Designing a minibinder against a flavodoxin-like protein

This site asks a binder to grip a surface made largely of loops, where glycines, small polar residues and carboxylates surround a few hydrophobic side chains. The difficulty is to bury enough of it without stranding those polar groups away from water. The target is a flavodoxin/nitric oxide synthase from Myxococcota, possibly a single domain of it. All structures and binding effects here are computed and would need confirming by experiment.

Target sequence: MEILLIVGSEMGNAEMVGDLVKDELESLGHTVEMITDGTLEELGLEDRSTLLIVSSTTGLGDIPQNIEPIWEALNEERPDLSHLKYGLVGMGDRNYKDTFCGGPRKWDALLSELGAAPAGEKLYLDATDNPCPDEDAIAWLPSWLEALSSST

Starting binder: SEKEKRKLLKKINLFLSQIWRLVWKEIKRITGSEEALKELRDARKSLMKEAFKEVGMPDYDKYYQQ

Here is the predicted structure of the unmutated complex.
């Protein structure tokens, strides 16, 4: 299937995870377009069916700067996304307590509010427990892909 | 510029991530100690906090949760 992969990353961890997730999905026969910047219009969401968000979190619990403009445009323009299904891989640190994975959670809340349907489980990765977020994300992909097929 | 400082910190972070990934797996295999693993995590954070200070971006916690 065709997958739009949006990657939010401040220090490169989520970008590394996104790169490896893209490679794994392509090895499974999927077409992946990975986005780390750009405008909402450039995404062409009206022509997409499947979205994957891989995003870290800033220390303030916010969205990484590279994709924040896309999120802000979505929040302002509020297009109907009821044709989209999405998955979520969030990265954070539980020592930040109430702001743990705040960036990815903002994506989840906005996409759902605009009508997009989450498929499968959302993956929230905790840096206090996990030196290998890429391995966890890749291990999660089969269950997400199965959920996408079942929801159709 | 702040953009150049972020690029340098990103390179340092990715380098440390690769090293800590290998060290973490080996220490876990040898000791099985959660205390030793917590010490490794704290050491990595301390190194990144020091890198922020050295490049003139002193507020690590503002910019970096993961």
């Amino acid at each position: 299937m065709e997958i739009l992969l949006i990657v939010g990353s401040e220090m490169g961890n989520a970008e590394m995870v996104g790169d490896l997730v893209k490679d794994e999905l392509e090895s499974l026969g999927h077409t992946v377009e990975m986005i780390t910047d750009g405008t909402l219009e450039e995404l062409g969401l009206e022509d997409r069916s499947t979205l994957l968000i891989v995003s870290s979190t800033t220390g303030l619990g916010d969205i990484p700067q590279n994709i924040e403009p896309i999120w802000e445009a979505l929040n302002e323009e509020r297009p109907d996304l009821s044709h989209l299904k999405y998955g979520l891989v969030g990265m954070g640190d539980r020592n930040y307590k109430d702001t743990f994975c705040g960036g990815p959670r903002k994506w989840d809340a906005l996409l759902s509010e605009l009508g997009a349907a989450p498929a499968g489980e959302k993956l929230y990765l905790d840096a206090t427990d996990n030196p290998c977020p890429d391995e966890d994300a890749i291990a999660w992909l089969p269950s997400w892909l199965e959920a996408l097929s079942s929801s159709t | 510029s702040e953009k150049e400082k972020r690029k340098l910190l990103k390179k340092i972070n990715l380098f440390l991530s690769q090293i800590w990934r290998l060290v973490w797996k080996e220490i876990k295999r040898i000791t099985g100690s959660e205390e030793a693993l917590k010490e490794l995590r704290d050491a990595r954070k301390s190194l990144m906090k020091e890198a922020f200070k050295e490049v003139g971006m002193p507020d690590y916690d503002k910019y970096y949760q993961q």

The binder has 66 residues, forming two helices and a C-terminal tail, and begins without a reliable modelled placement on the target. Each mutant is compared with the template, the best design so far. Substitutions are always in the binder.

Ile12 to Val, Arg44 to His and Asp61 to Pro together are expected to weaken binding. The first two alter one helix each, and the proline stiffens the tail. Neither mutant nor template docks convincingly, so there are no contacts to explain the loss.

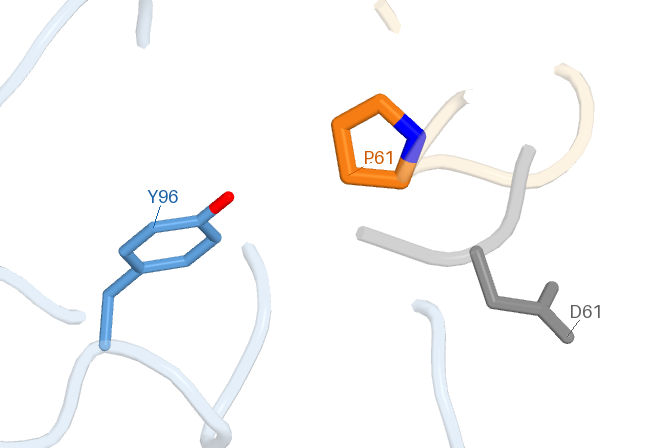
Asp61 to Pro near target Tyr96, with the old binder laid onto the new pose, the old side chain gray, the new one orange and target residues blue. Throughout, dashed lines are the polar contacts of just the one model drawn; some don't hold up in repeat predictions, and the text doesn't count them.

Relative to the template, Arg6 to Pro with Lys62 to Val is predicted to bind worse. Proline lacks the amide hydrogen that a helix uses, so it may disturb the first helix. With the placement still uncertain, though, I cannot separate that from the valine in the tail.

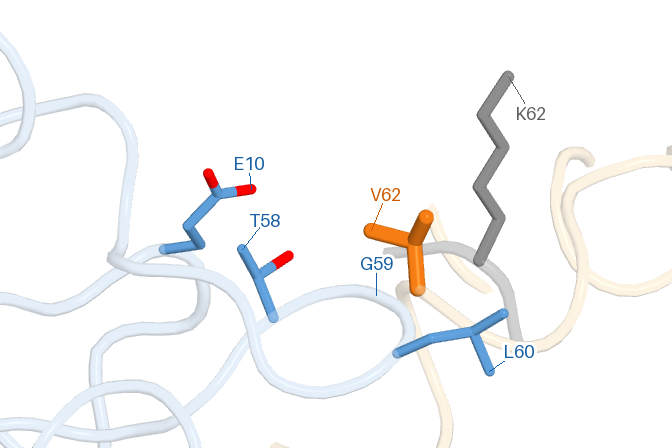
Lys62 to Val, with target Glu10, Thr58, Gly59 and Leu60.

Think of Trp24 to Phe with Tyr64 to Leu as roughly neutral for predicted binding. Both shrink an aromatic side chain, one in the first helix and one in the tail. The binder still has no settled position, so this says little about either residue.

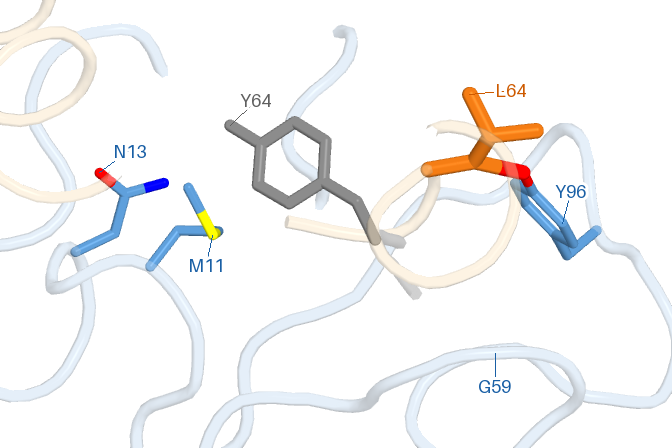
Tyr64 to Leu, with target Met11, Asn13, Gly59 and Tyr96.

Arg6 to Gln, Lys45 to Arg and Tyr64 to Leu are expected to weaken binding as a set. They remove a charge from the first helix, exchange one in the second and take a ring from the tail. Both mutants lacking Arg6 have fared worse, but each carries other substitutions and neither docks reliably.

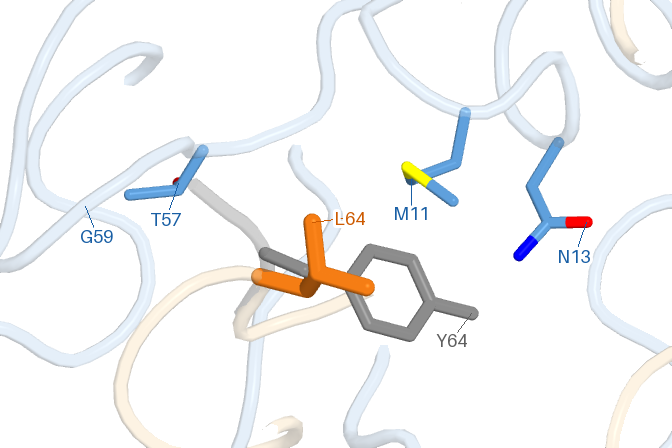
Tyr64 to Leu, with target Met11, Asn13, Thr57 and Gly59.

Tyr60 to Phe is predicted to bind about as well as the template. Only a hydroxyl in the tail is removed, and the binder's position remains unresolved. The starting sequence stays the template.

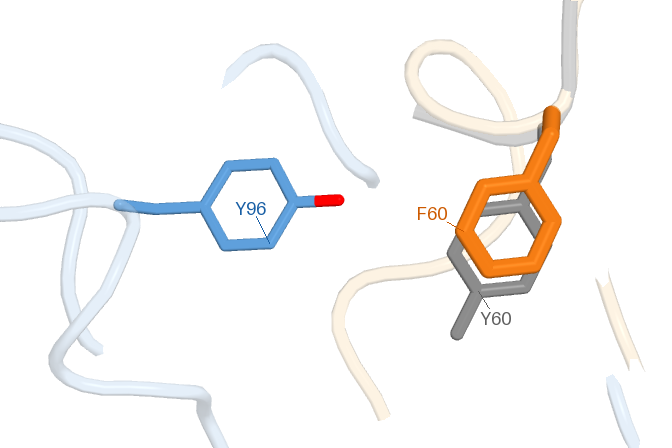
Tyr60 to Phe beside target Tyr96.

Think of Trp20 to Glu with Gln66 to Trp as a large upgrade to predicted binding. A defined complex now appears. Glu20, in the first helix, rests against target Pro131, while the terminal Trp66 lies against target Met91, Gly92, Leu125, Asp126, Ala127 and Pro133. A broad indole suits this mostly nonpolar patch and plausibly anchors the tail, although the two substitutions share the credit. Both enter the template.

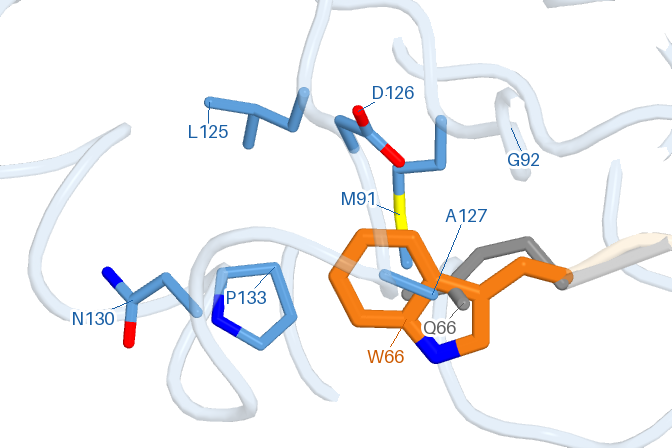
Gln66 to Trp among target Met91, Gly92, Leu125, Asp126, Ala127 and Pro133.

Leu9 to Phe with Arg41 to Glu is expected to weaken binding sharply. In the first helix, Leu9 sits against target Met11, which the phenylalanine only grazes. In the second, Arg41 lies along target Ala127 and Thr128, whereas the glutamate keeps only Thr128 and brings its negative charge close to target Asp93. Repulsion and poorer packing may both contribute.

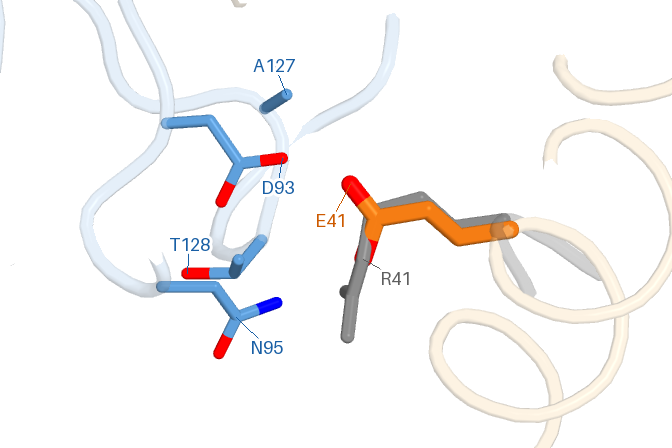
Arg41 to Glu, with target Asp93, Asn95, Ala127 and Thr128.

Relative to the template, Arg41 to Tyr is predicted to bind better. The tyrosine keeps the arginine's packing on target Ala127 and Thr128, extends it to Asp93, and hydrogen bonds to Asp93 and Asn95. Binder Trp24 also gains contact with target Cys132. I infer that a neutral ring with a hydroxyl suits this spot better than the charged side chains tried, since it can both cover surface and pair with polar groups. Tyr41 is carried forward.

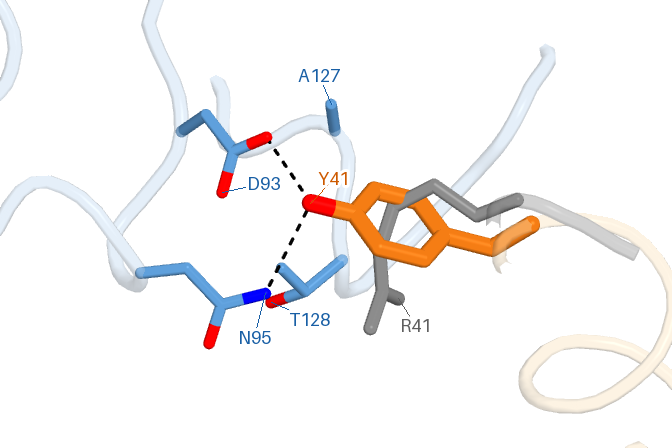
Arg41 to Tyr, with target Asp93, Asn95, Ala127 and Thr128.

Think of Ser17 to Ala with Lys25 to Leu as a downgrade to predicted binding. Both remove polar groups from the first helix. Ser17 hydrogen bonds to target Asn13, which alanine hardly reaches. Leucine preserves the packing of Lys25 on target Cys132 but gives up its salt bridge to Glu135. New hydrogen bonds, from binder Lys45 to target Tyr96 and between the backbones of binder Trp66 and target Thr57, apparently do not compensate.

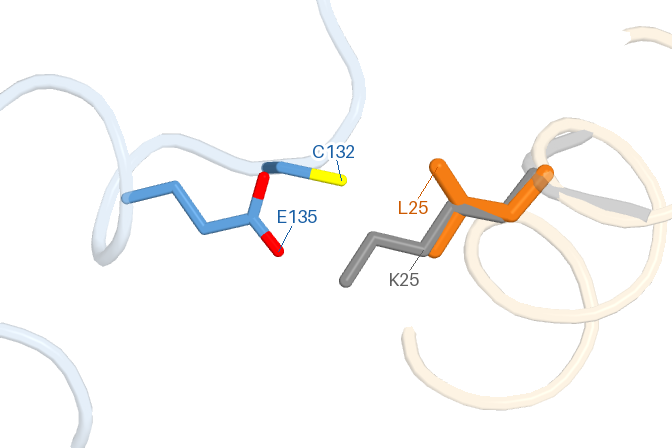
Lys25 to Leu, with target Cys132 and Glu135.

Lys10 to Phe, Leu14 to Ile and Asp61 to Glu are expected to weaken binding greatly. In the template, Lys10 lies over target Met11 and Gly12 and forms a salt bridge with Glu15, Leu14 also covers Gly12, and Asp61 packs and hydrogen bonds with target Tyr96. The mutant no longer docks reliably. Losing the lysine's charge and crowding a glycine-bearing loop are plausible causes, but no one substitution can be blamed.

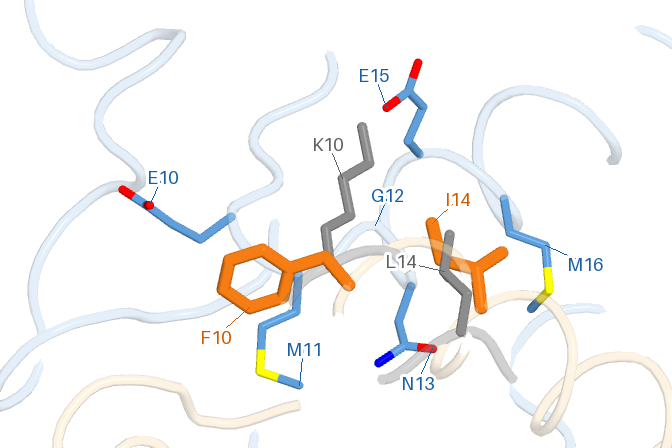
Lys10 to Phe and Leu14 to Ile, with target Glu10, Met11, Gly12, Asn13, Glu15 and Met16.

Relative to the template, Lys25 to Phe with Asp61 to Glu is predicted to bind worse. Phenylalanine keeps neither of the lysine's partners, target Cys132 and Glu135. The longer Glu61 still touches target Tyr96 but loses the hydrogen bond. Binder Trp24 also leaves target Cys132, and binder Tyr64 loses its bond to target Asn13, so the cost seems spread across the interface.

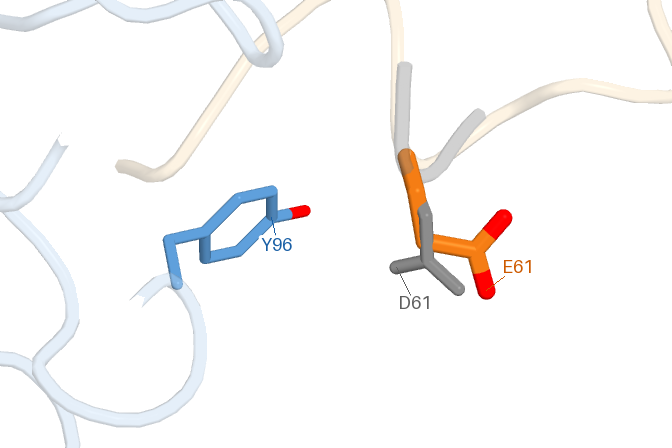
Asp61 to Glu beside target Tyr96.

Think of Tyr64 to Phe as about neutral for predicted binding. The tyrosine packs against target Met11, hydrogen bonds to Asn13 and makes a backbone hydrogen bond to Tyr96. Phenylalanine loses those bonds but lies against both target Glu10 and Met11. Either the hydroxyl contributes little or the added packing offsets it. The template keeps Tyr64.

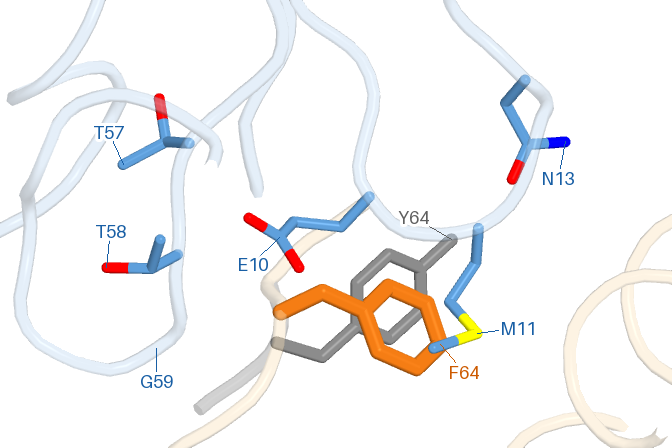
Tyr64 to Phe, with target Glu10, Met11, Asn13 and Thr57 to Gly59.

Leu9 to Arg is expected to weaken binding. Like the earlier phenylalanine, arginine makes only glancing contact with target Met11, suggesting that the compact leucine fits better. The interface also shifts: binder Lys10, Lys25 and Leu37 lose their packing on target Gly12, Cys132 and Asp129, respectively, while binder Trp24 gains target Asn130 and binder Trp66 gains target Pro131.

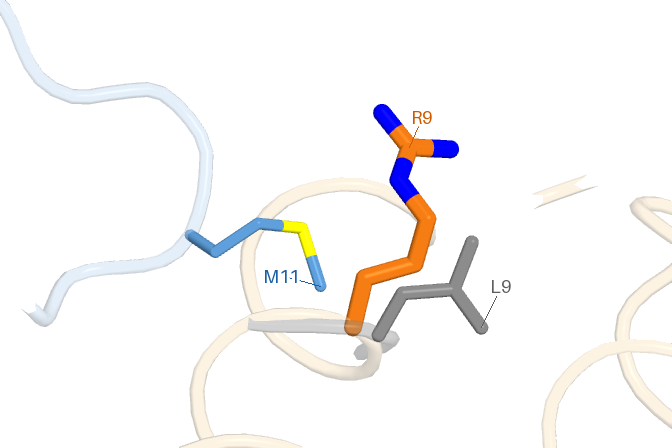
Leu9 to Arg beside target Met11.

Relative to the template, the combination of Ser1 to Gly, Lys53 to Glu and Lys62 to Glu is predicted to bind better. Positions 1 and 53 make no lasting target contact before or after. Glu62 keeps the lysine's packing and backbone hydrogen bond with target Leu60 and adds a backbone bond to Gly59. Binder Tyr63 now packs on target Glu10 and Met11 and hydrogen bonds to Glu10, though binder Asp61 loses its packing on target Tyr96. The tail may be better seated, but the contacts do not show why extra negative charge would help against an acidic site. All three substitutions join the template.

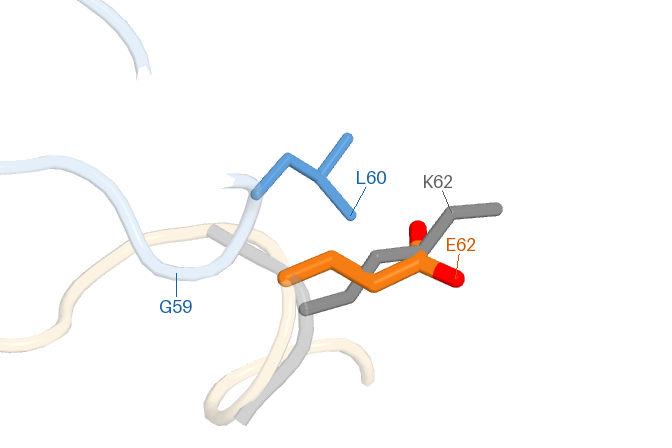
Lys62 to Glu, with target Gly59 and Leu60.

Think of Lys25 to Asn with Trp66 to Tyr as a large downgrade to predicted binding. The short asparagine reaches neither target Cys132 nor Glu135. Tyr66 occupies the tryptophan's patch and touches target Asn13, but loses the backbone bond to Thr57. Binder Tyr41 and Asp61 lose hydrogen bonds to target Asn95 and Tyr96, and binder Glu20 leaves target Pro131. New contacts from binder Leu37 and Tyr63 seem insufficient to make up for this.

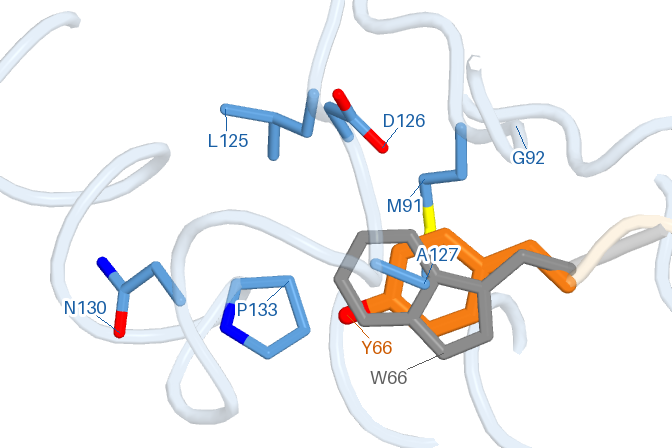
Trp66 to Tyr among target Met91, Gly92, Leu125, Asp126, Ala127 and Pro133.

Ile12 to Val with Val23 to Ile is expected to leave binding about as it is. These are conservative exchanges in the first helix, at positions with no persistent target contact. Binder Asp61 regains packing on target Tyr96, while binder Glu62 loses its backbone bond to target Leu60, perhaps an even trade. Neither substitution is kept.

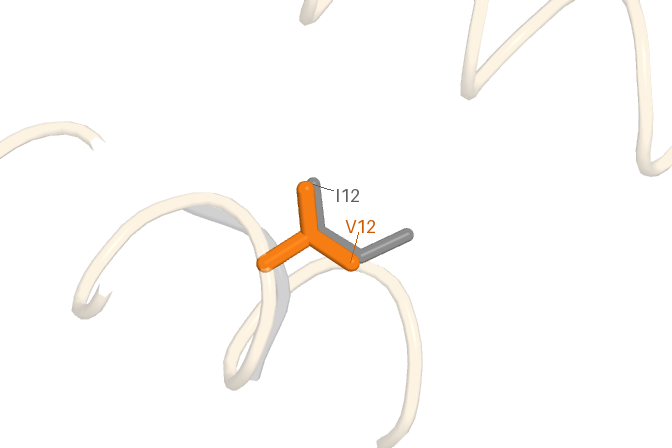
Ile12 to Val, with no target residue near enough to be drawn.

Relative to the template, Glu20 to Trp with Trp66 to Tyr is predicted to bind worse. Either residue at position 20 touches target Pro131. Tyr66 keeps the backbone bond to target Thr57 and most of the patch, but misses Leu125. Binder Leu37 loses target Asp129 and Pro131, and binder Tyr63 stops packing on target Glu10. Both Tyr66 mutants fare worse, consistent with a preference for the larger ring, though neither isolates it.

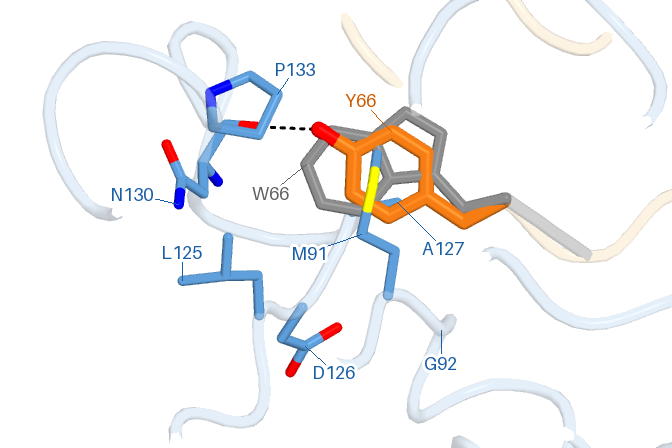
Trp66 to Tyr, with target Met91, Gly92, Leu125, Ala127, Asn130 and Pro133.

The best design overall therefore carries Gly1, Glu20, Tyr41, Glu53, Glu62 and Trp66. It is predicted to bind far better than the start, with a confidently modelled interface.

Final binder: GEKEKRKLLKKINLFLSQIERLVWKEIKRITGSEEALKELYDARKSLMKEAFEEVGMPDYDEYYQW

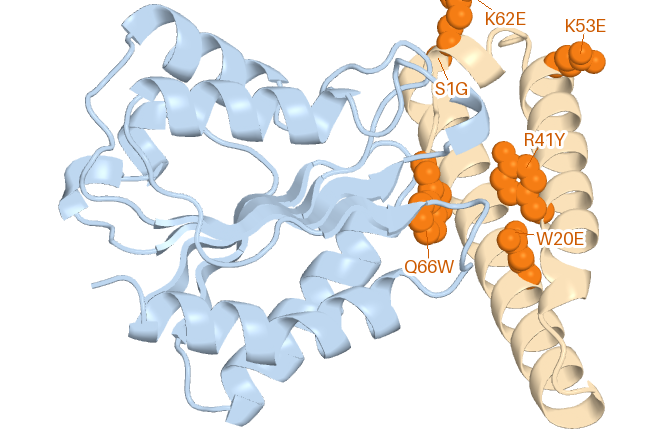
The whole final complex, with the target pale blue, the binder pale orange and side chains that differ from the start as orange spheres.

For this target, the predictions favor a tail that ends in a large aromatic, with binder Trp66 on the patch around target Met91, Leu125 and Pro133. Binder Glu62, Gln65 and Trp66 pair through their backbones with the target loop from Thr57 to Leu60, binder Asp61 bonds to target Tyr96, and the rings at binder positions 63 and 64 cover target Met11. The hydroxyl at 64 appears dispensable. Binder position 41 favors tyrosine, which both packs and hydrogen bonds at target Asp93.

On the helices, the models favor basic side chains placed opposite particular carboxylates: binder Arg6, Lys10 and Lys45 at target Glu10, Glu15 and Asp93, and binder Arg21 and Lys25 at target Asp134 and Glu135. They also favor keeping binder Leu9 and a small hydrogen-bonding residue at 17. They argue against a bulky or charged replacement for Leu9 and, with less certainty because other substitutions came along, against an acid at 41, uncharged residues at 10 or 25, a longer acid at 61 and a smaller ring at 66.